Fitting a nanobody to the lipoprotein Blc

The starting design is a nanobody that lies across several strands of Blc, an outer membrane lipoprotein from Comamonadaceae. The structures and binding effects described here may be plausible, but all are computed rather than measured.

Target sequence: MCTLGLVAVAGLALYATRNPCIPQGIHPVEDFELQRYLGKWYEVARIDHSFEKGLQRTQAEYSLLPNGRIQVVNRGYDPKRGEWKISFGKAMPTIRPDVAALKVSFFGPFYGGYNVVALDDKYRWAMVIGDKLDYFWILSRTPTLPDGVQERLLHHAQQLGVDLTKVLWVHQDGVNPTGSYL

Starting nanobody: QVQLVESGGGSVQAGGSLRLSCAASGSTSNLDVMAWFRQAPGKGREGVAVIGLQPYVLDAVKGRFTISQDNAKNTLYLQMNSLKPEDTAMYYCAAASKKVTGGGWISASKFAYWGQGTQVTVSS

Numbering runs sequentially along each chain, with no antibody scheme. In the nanobody's CDR2 loop, Tyr56 rests on the target's Val73, Ile86 and Phe88. In CDR3, Trp105 lies against the strands and Ile106 pairs backbones with target Ile86, while the framework meets the target's tail, Ser180 to Leu182. Every mutation is in the nanobody, and each mutant is compared with the reference, the best design so far.

The first mutant changes leucine 58 and phenylalanine 111, both resting on target Leu182, to methionine. Suppose these mutations were present: would the nanobody become a poorer binder?

Prediction: Yes, a poorer one. Met58 keeps the contact with target Leu182, but Met111 hardly reaches it, suggesting that the ring fills this spot better.

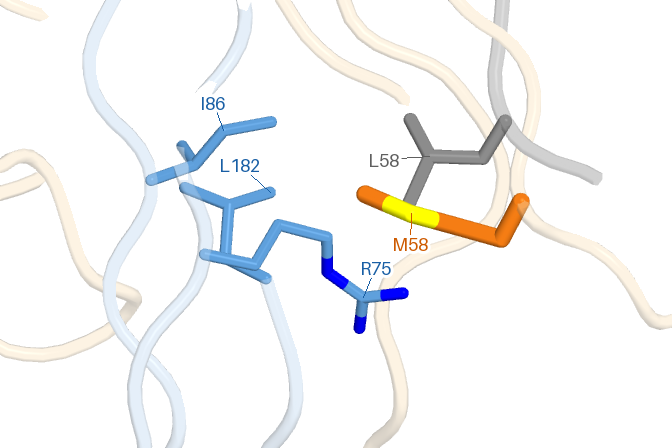
Leucine 58 to methionine near target Arg75, Ile86 and Leu182, with the old side chain gray, the new one orange and target residues blue. Dashes in these pictures mark polar contacts in a single prediction; a bond that most other predictions lack is treated as absent in the text.

Next come proline 55 to alanine, aspartate 59 to asparagine, serine 107 to glycine and phenylalanine 111 to threonine. In order, the originals form a backbone hydrogen bond to target Gln71, sit near target Glu61, hydrogen bond to target Glu83 and touch target Leu182. If these were the only differences, would binding remain the same?

Prediction: No, it would decrease sharply. No reliable bound structure emerges, so contacts cannot identify the cause.

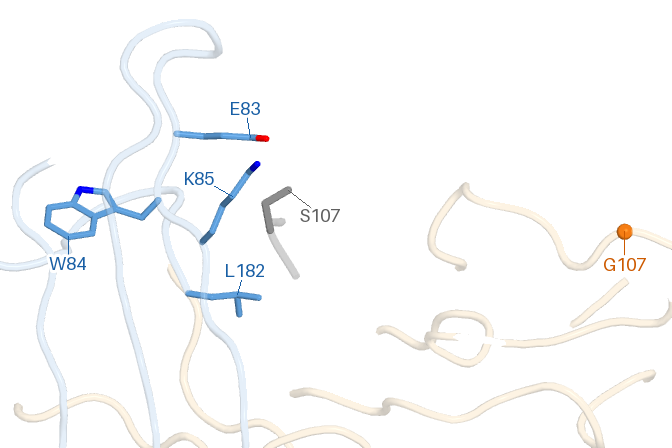
Serine 107 to glycine, overlaid on the reference pose, with target Glu83, Trp84 and Lys85.

Nanobody Leu53 has no stable contact, while Leu58 leans on target Leu182. Does changing leucine 53 to glycine and leucine 58 to methionine disrupt association?

Prediction: No, association is essentially unaffected, and the reference stays. Gly53 finds no partner and Met58 preserves the old contact. This points to position 111 as the likelier problem in the first mutant.

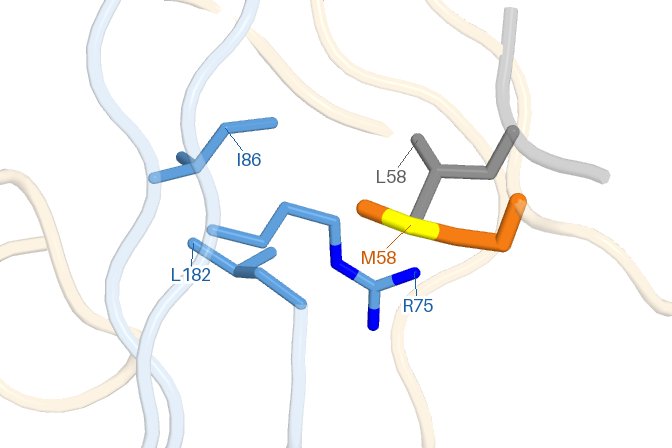
Leucine 58 to methionine beside target Arg75, Ile86 and Leu182.

Nanobody Val50 touches target Phe88, and Gln54 touches target Leu65. Is a mutant with valine 50 to phenylalanine and glutamine 54 to tryptophan worth synthesizing for tighter binding?

Prediction: Yes, likely worth it, and it becomes the reference. Phe50 spans target Ile86, Phe88 and Leu182, while Trp54 covers target Leu65 and Pro66. The rings probably bury more nonpolar surface, outweighing the contacts that nanobody Leu58 and Phe111 lose with target Leu182. Neither mutation can be credited alone.

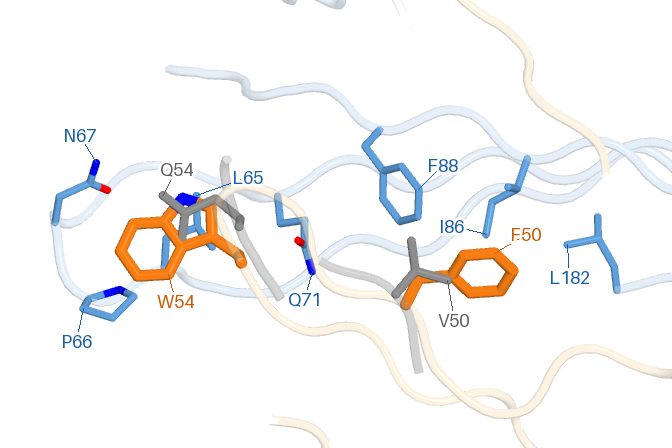
Glutamine 54 to tryptophan and valine 50 to phenylalanine, with target Leu65, Pro66, Ile86, Phe88 and Leu182.

Now take methionine 34 to leucine, glycine 52 to alanine, valine 57 to alanine and leucine 58 to methionine. None of the originals has a firm contact, though Leu58 grazes target Arg75. Suppose all four mutations were present: would this be a poorer binder?

Prediction: No, a better one, and all four pass into the new reference. Ala52 sets its methyl group against target Phe88, and Met58 reaches target Tyr181. That added packing may explain the gain, although Leu34 and Ala57, still without steady target contacts, could help indirectly.

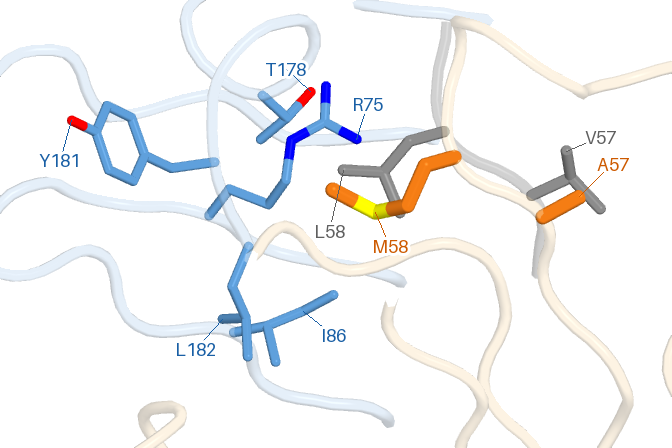
Leucine 58 to methionine and valine 57 to alanine, with target Arg75, Ile86, Tyr181 and Leu182.

Nanobody Tyr56 now hydrogen bonds to target Glu61 and Arg75 as well as covering its nonpolar patch, and Ile106 both pairs with and presses against target Ile86. If tyrosine 56 to histidine and isoleucine 106 to threonine were the only differences, would binding remain the same?

Prediction: No, it would fall steeply. His56 retains only target Val73 and Phe88, and Thr106 keeps only the backbone bond. These smaller, more polar residues seem to leave target Ile86 poorly covered, and histidine probably cannot reach the partners of the tyrosine hydroxyl.

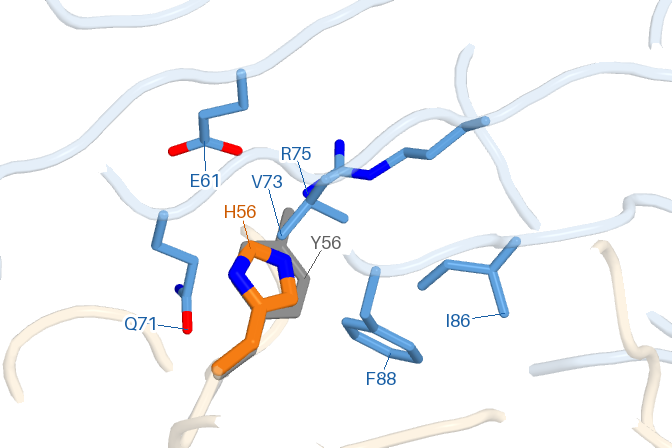
Tyrosine 56 to histidine among target Glu61, Val73, Arg75, Ile86 and Phe88.

Nanobody Asp59 forms salt bridges with target Lys40 and Arg75, Gly104 skims the target around Ser87, and Ser107 and Ser109 hydrogen bond to target Glu83. Does combining aspartate 59 to asparagine, glycine 104 to alanine, serine 107 to threonine and serine 109 to alanine disrupt association?

Prediction: Yes, association is weakened. The salt bridges and those hydrogen bonds disappear, and Ala104 still only skims the surface. Thr107 rests on target Glu83 and Lys85, and the framework gains contacts with target Tyr181, apparently too little to replace the polar links.

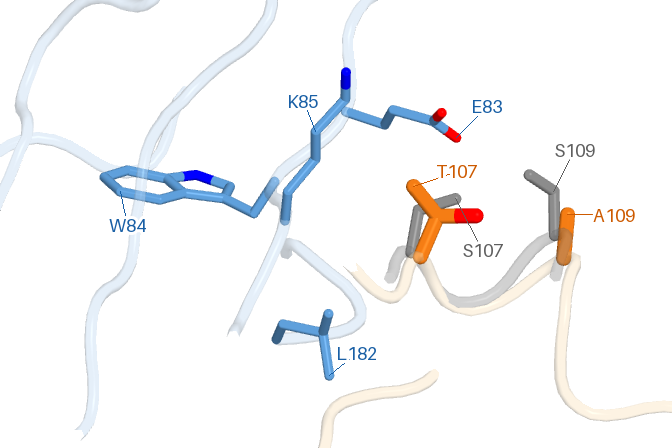
Serine 107 to threonine and serine 109 to alanine near target Glu83, Trp84 and Lys85.

Consider phenylalanine 50 to valine, tryptophan 54 to glutamate, tryptophan 105 to glycine and isoleucine 106 to leucine. Phe50 and Ile106 share target Ile86, and Trp54 covers target Leu65 and Pro66. Trp105 hydrogen bonds to the backbone of target Phe51 and lies against target Leu55, Asn74, Arg75 and Lys85 through Ser87. Is this mutant worth making for tighter binding?

Prediction: No, it probably binds far worse. Gly105 scarcely meets the target, Val50 loses target Ile86 and Glu54 loses target Pro66. Leu106 keeps the old contacts, so the missing rings are the likelier cause.

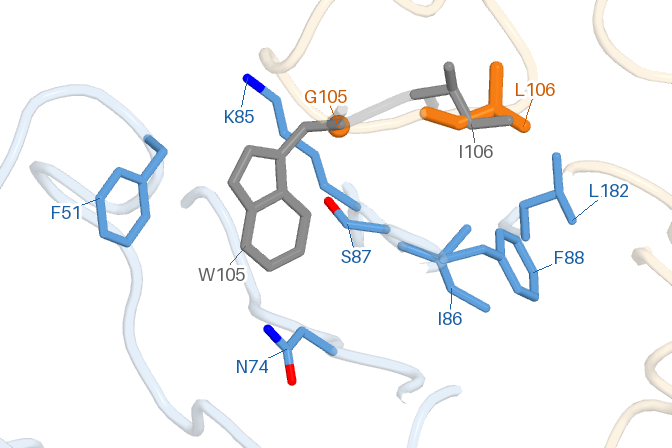
Tryptophan 105 to glycine and isoleucine 106 to leucine, with target Phe51, Asn74, Lys85, Ile86 and Ser87.

Suppose the same tryptophans, one on target Leu65 and Pro66 and the other along the strands, were changed differently: tryptophan 54 to leucine and tryptophan 105 to threonine. Would the nanobody be a poorer binder?

Prediction: Yes, a much poorer one. Leu54 still finds target Ser63, Leu65 and Gln71, but Thr105 holds only target Lys85. The larger loss appears to be at position 105, where threonine cannot match the breadth of an indole ring.

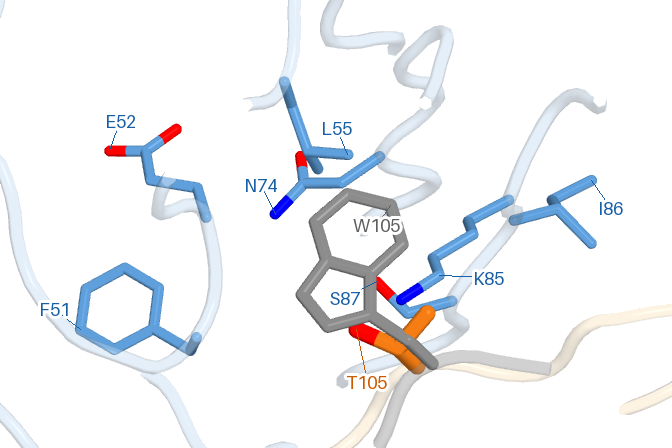
Tryptophan 105 to threonine beside target Phe51, Leu55, Asn74 and Lys85.

Another mutant carries aspartate 32 to isoleucine, tryptophan 105 to glycine, isoleucine 106 to leucine and phenylalanine 111 to leucine. Asp32 touches target Phe107, Trp105 and Ile106 hold the strand around target Ile86, and Phe111 has no steady partner. With only these differences, would binding remain the same?

Prediction: No, it would decrease greatly. The nanobody shifts, and Leu106 lands on target Phe107 without the backbone pairing. Ile32 and Gly105 make only glancing contacts, and Leu111 makes no stable one. The shift fits the idea that Trp105 anchors the loop.

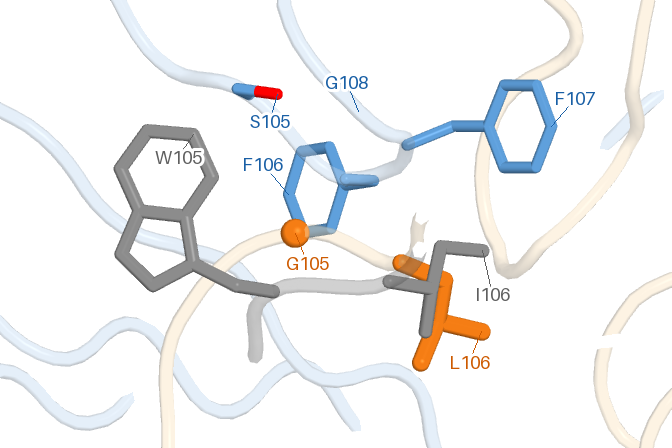
Tryptophan 105 to glycine and isoleucine 106 to leucine, with the reference overlaid on the new pose, near target Phe106, Phe107 and Gly108.

Nanobody Gly104 lightly brushes target Ile86 through Phe88 and Phe107, and Ala108 just reaches target Trp84 and Leu182. Does changing glycine 104 to serine and alanine 108 to tryptophan disrupt association?

Prediction: Yes, association suffers. Ser104 adds no firm contact. Trp108 settles on target Ile86, but nanobody Phe37 and Phe50 both lose target Leu182, so the extra bulk may displace existing packing.

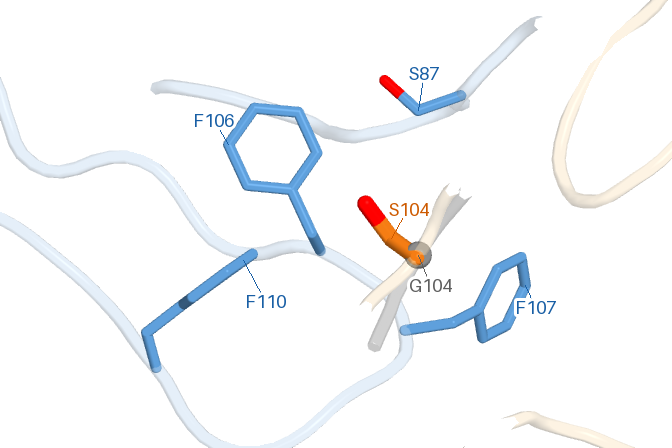
Glycine 104 to serine near target Ser87, Phe106, Phe107 and Phe110.

Next are leucine 53 to serine, aspartate 59 to tyrosine, tryptophan 105 to serine and phenylalanine 111 to isoleucine. In the reference, Leu53 touches target Gly89, Asp59 bridges to target Lys40 and Arg75, Trp105 spans the strands and Phe111 lacks a stable contact. Is this mutant worth synthesizing for tighter binding?

Prediction: No, it probably binds much worse. Its placement is too uncertain to read contacts from, though removing both the charge and the indole is a plausible cause.

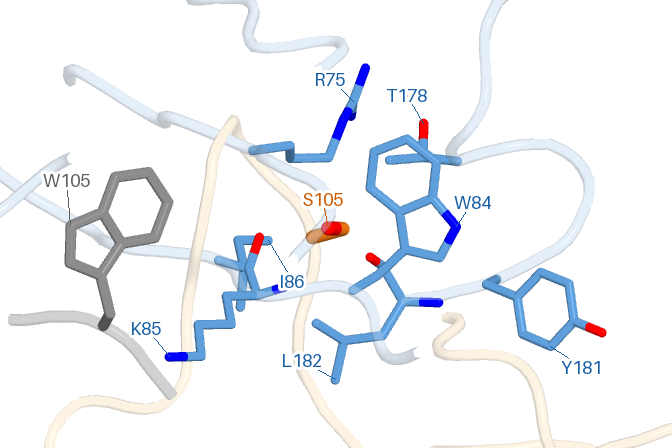
Tryptophan 105 to serine, overlaid on the reference pose, with target Arg75, Trp84, Lys85 and Ile86.

Take aspartate 32 to glycine, tryptophan 54 to tyrosine, aspartate 59 to threonine and isoleucine 106 to glutamate. On the target, the originals meet Phe107, the Leu65 patch, the Lys40 and Arg75 pair, and Ile86, respectively. Suppose these mutations were present: would binding be poorer?

Prediction: Yes, far poorer. There is no dependable structure to explain why, but losing salt bridges and placing a charge beside nonpolar target Ile86 could both be costly.

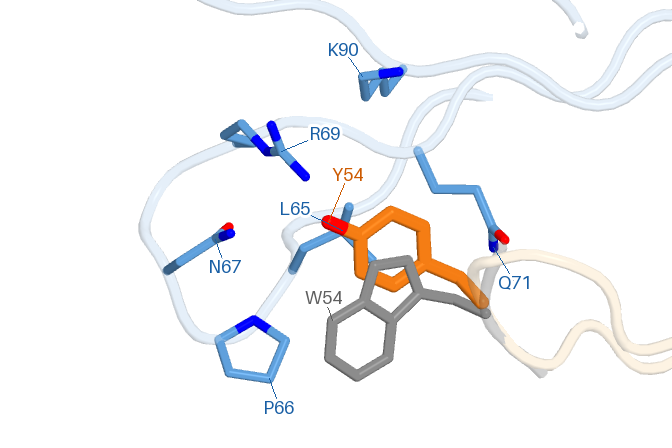
Tryptophan 54 to tyrosine, overlaid on the reference pose, with target Leu65, Pro66 and Gln71.

Nanobody Val33 grazes target Phe88, Leu53 meets target Gly89, Asp59 holds its salt bridges and Ile106 lies on target Ile86. If valine 33 to arginine, leucine 53 to arginine, aspartate 59 to glutamate and isoleucine 106 to threonine were the only differences, would binding remain the same?

Prediction: No, it would drop sharply. No convincing complex forms, even with the negative charge kept at position 59. Long, charged arginines may suit the area around target Phe88 poorly, but that is conjecture.

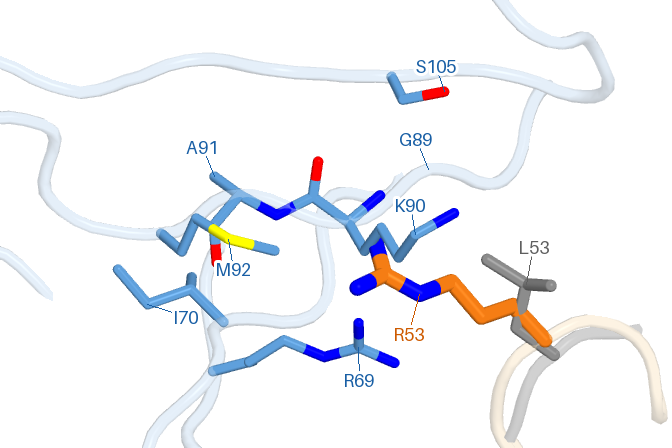
Leucine 53 to arginine, overlaid on the reference pose, with target Arg69, Gly89 and Lys90.

Nanobody Ala108 sits at the fringe of target Trp84 and Leu182, and Ser109 hydrogen bonds to target Glu83. Does changing alanine 108 and serine 109 to isoleucine disrupt association?

Prediction: Yes, association is impaired. Ile108 only brushes target Ile86, and Ile109 has no lasting partner. The mutant seems to give up a hydrogen bond for almost no new packing.

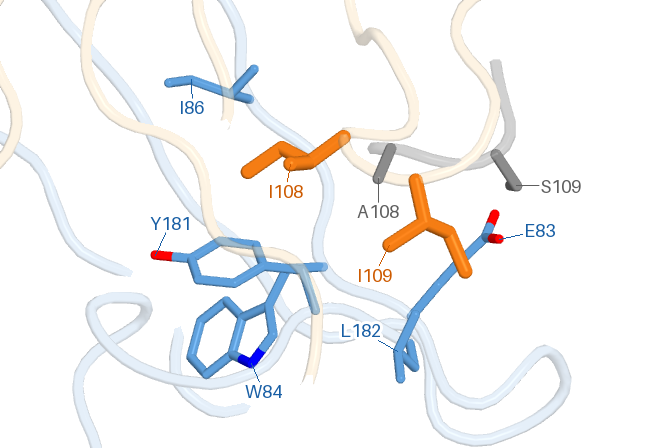
Serine 109 and alanine 108 to isoleucine, with the reference overlaid on the new pose, near target Glu83, Trp84 and Ile86.

The best design overall is the fifth mutant, which carries Leu34, Phe50, Ala52, Trp54, Ala57 and Met58. It is predicted to bind far better than the start, with a confidently modelled interface.

Final nanobody: QVQLVESGGGSVQAGGSLRLSCAASGSTSNLDVLAWFRQAPGKGREGVAFIALWPYAMDAVKGRFTISQDNAKNTLYLQMNSLKPEDTAMYYCAAASKKVTGGGWISASKFAYWGQGTQVTVSS

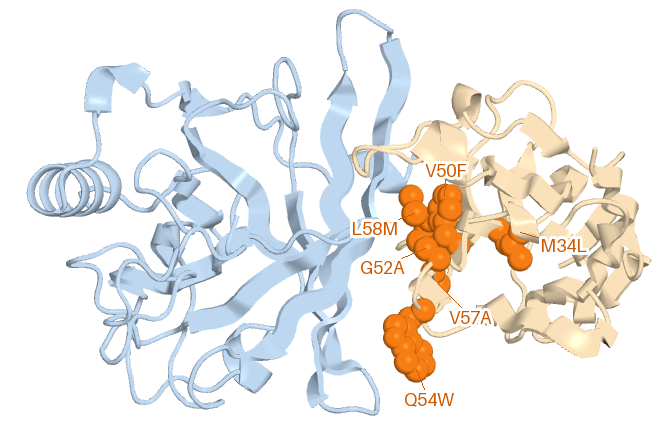
The final complex, with the target pale blue, the nanobody pale orange and side chains that differ from the start as orange spheres.

Against this target, the predictions favor broad rings on the exposed nonpolar patches: nanobody Phe50 over target Ile86, Phe88 and Leu182, and Trp54 over target Leu65 and Pro66. They also favor rings that hydrogen bond as well as pack, at nanobody Tyr56 and Trp105. Every mutant lacking Trp105 fares far worse, though none changes it alone. Around these rings, the preferred binder has a small Ala52 against target Phe88, a flexible Met58 against target Tyr181 and a nonpolar Ile106 paired with target Ile86.

At the polar edges, the predictions favor nanobody Asp59 facing target Lys40 and Arg75, and serines at 107 and 109 facing target Glu83. They argue against shrinking the rings, making position 106 polar, trading away those polar links or crowding position 108 with a bulky side chain, with the caution that each lesson comes from mutations made in combination.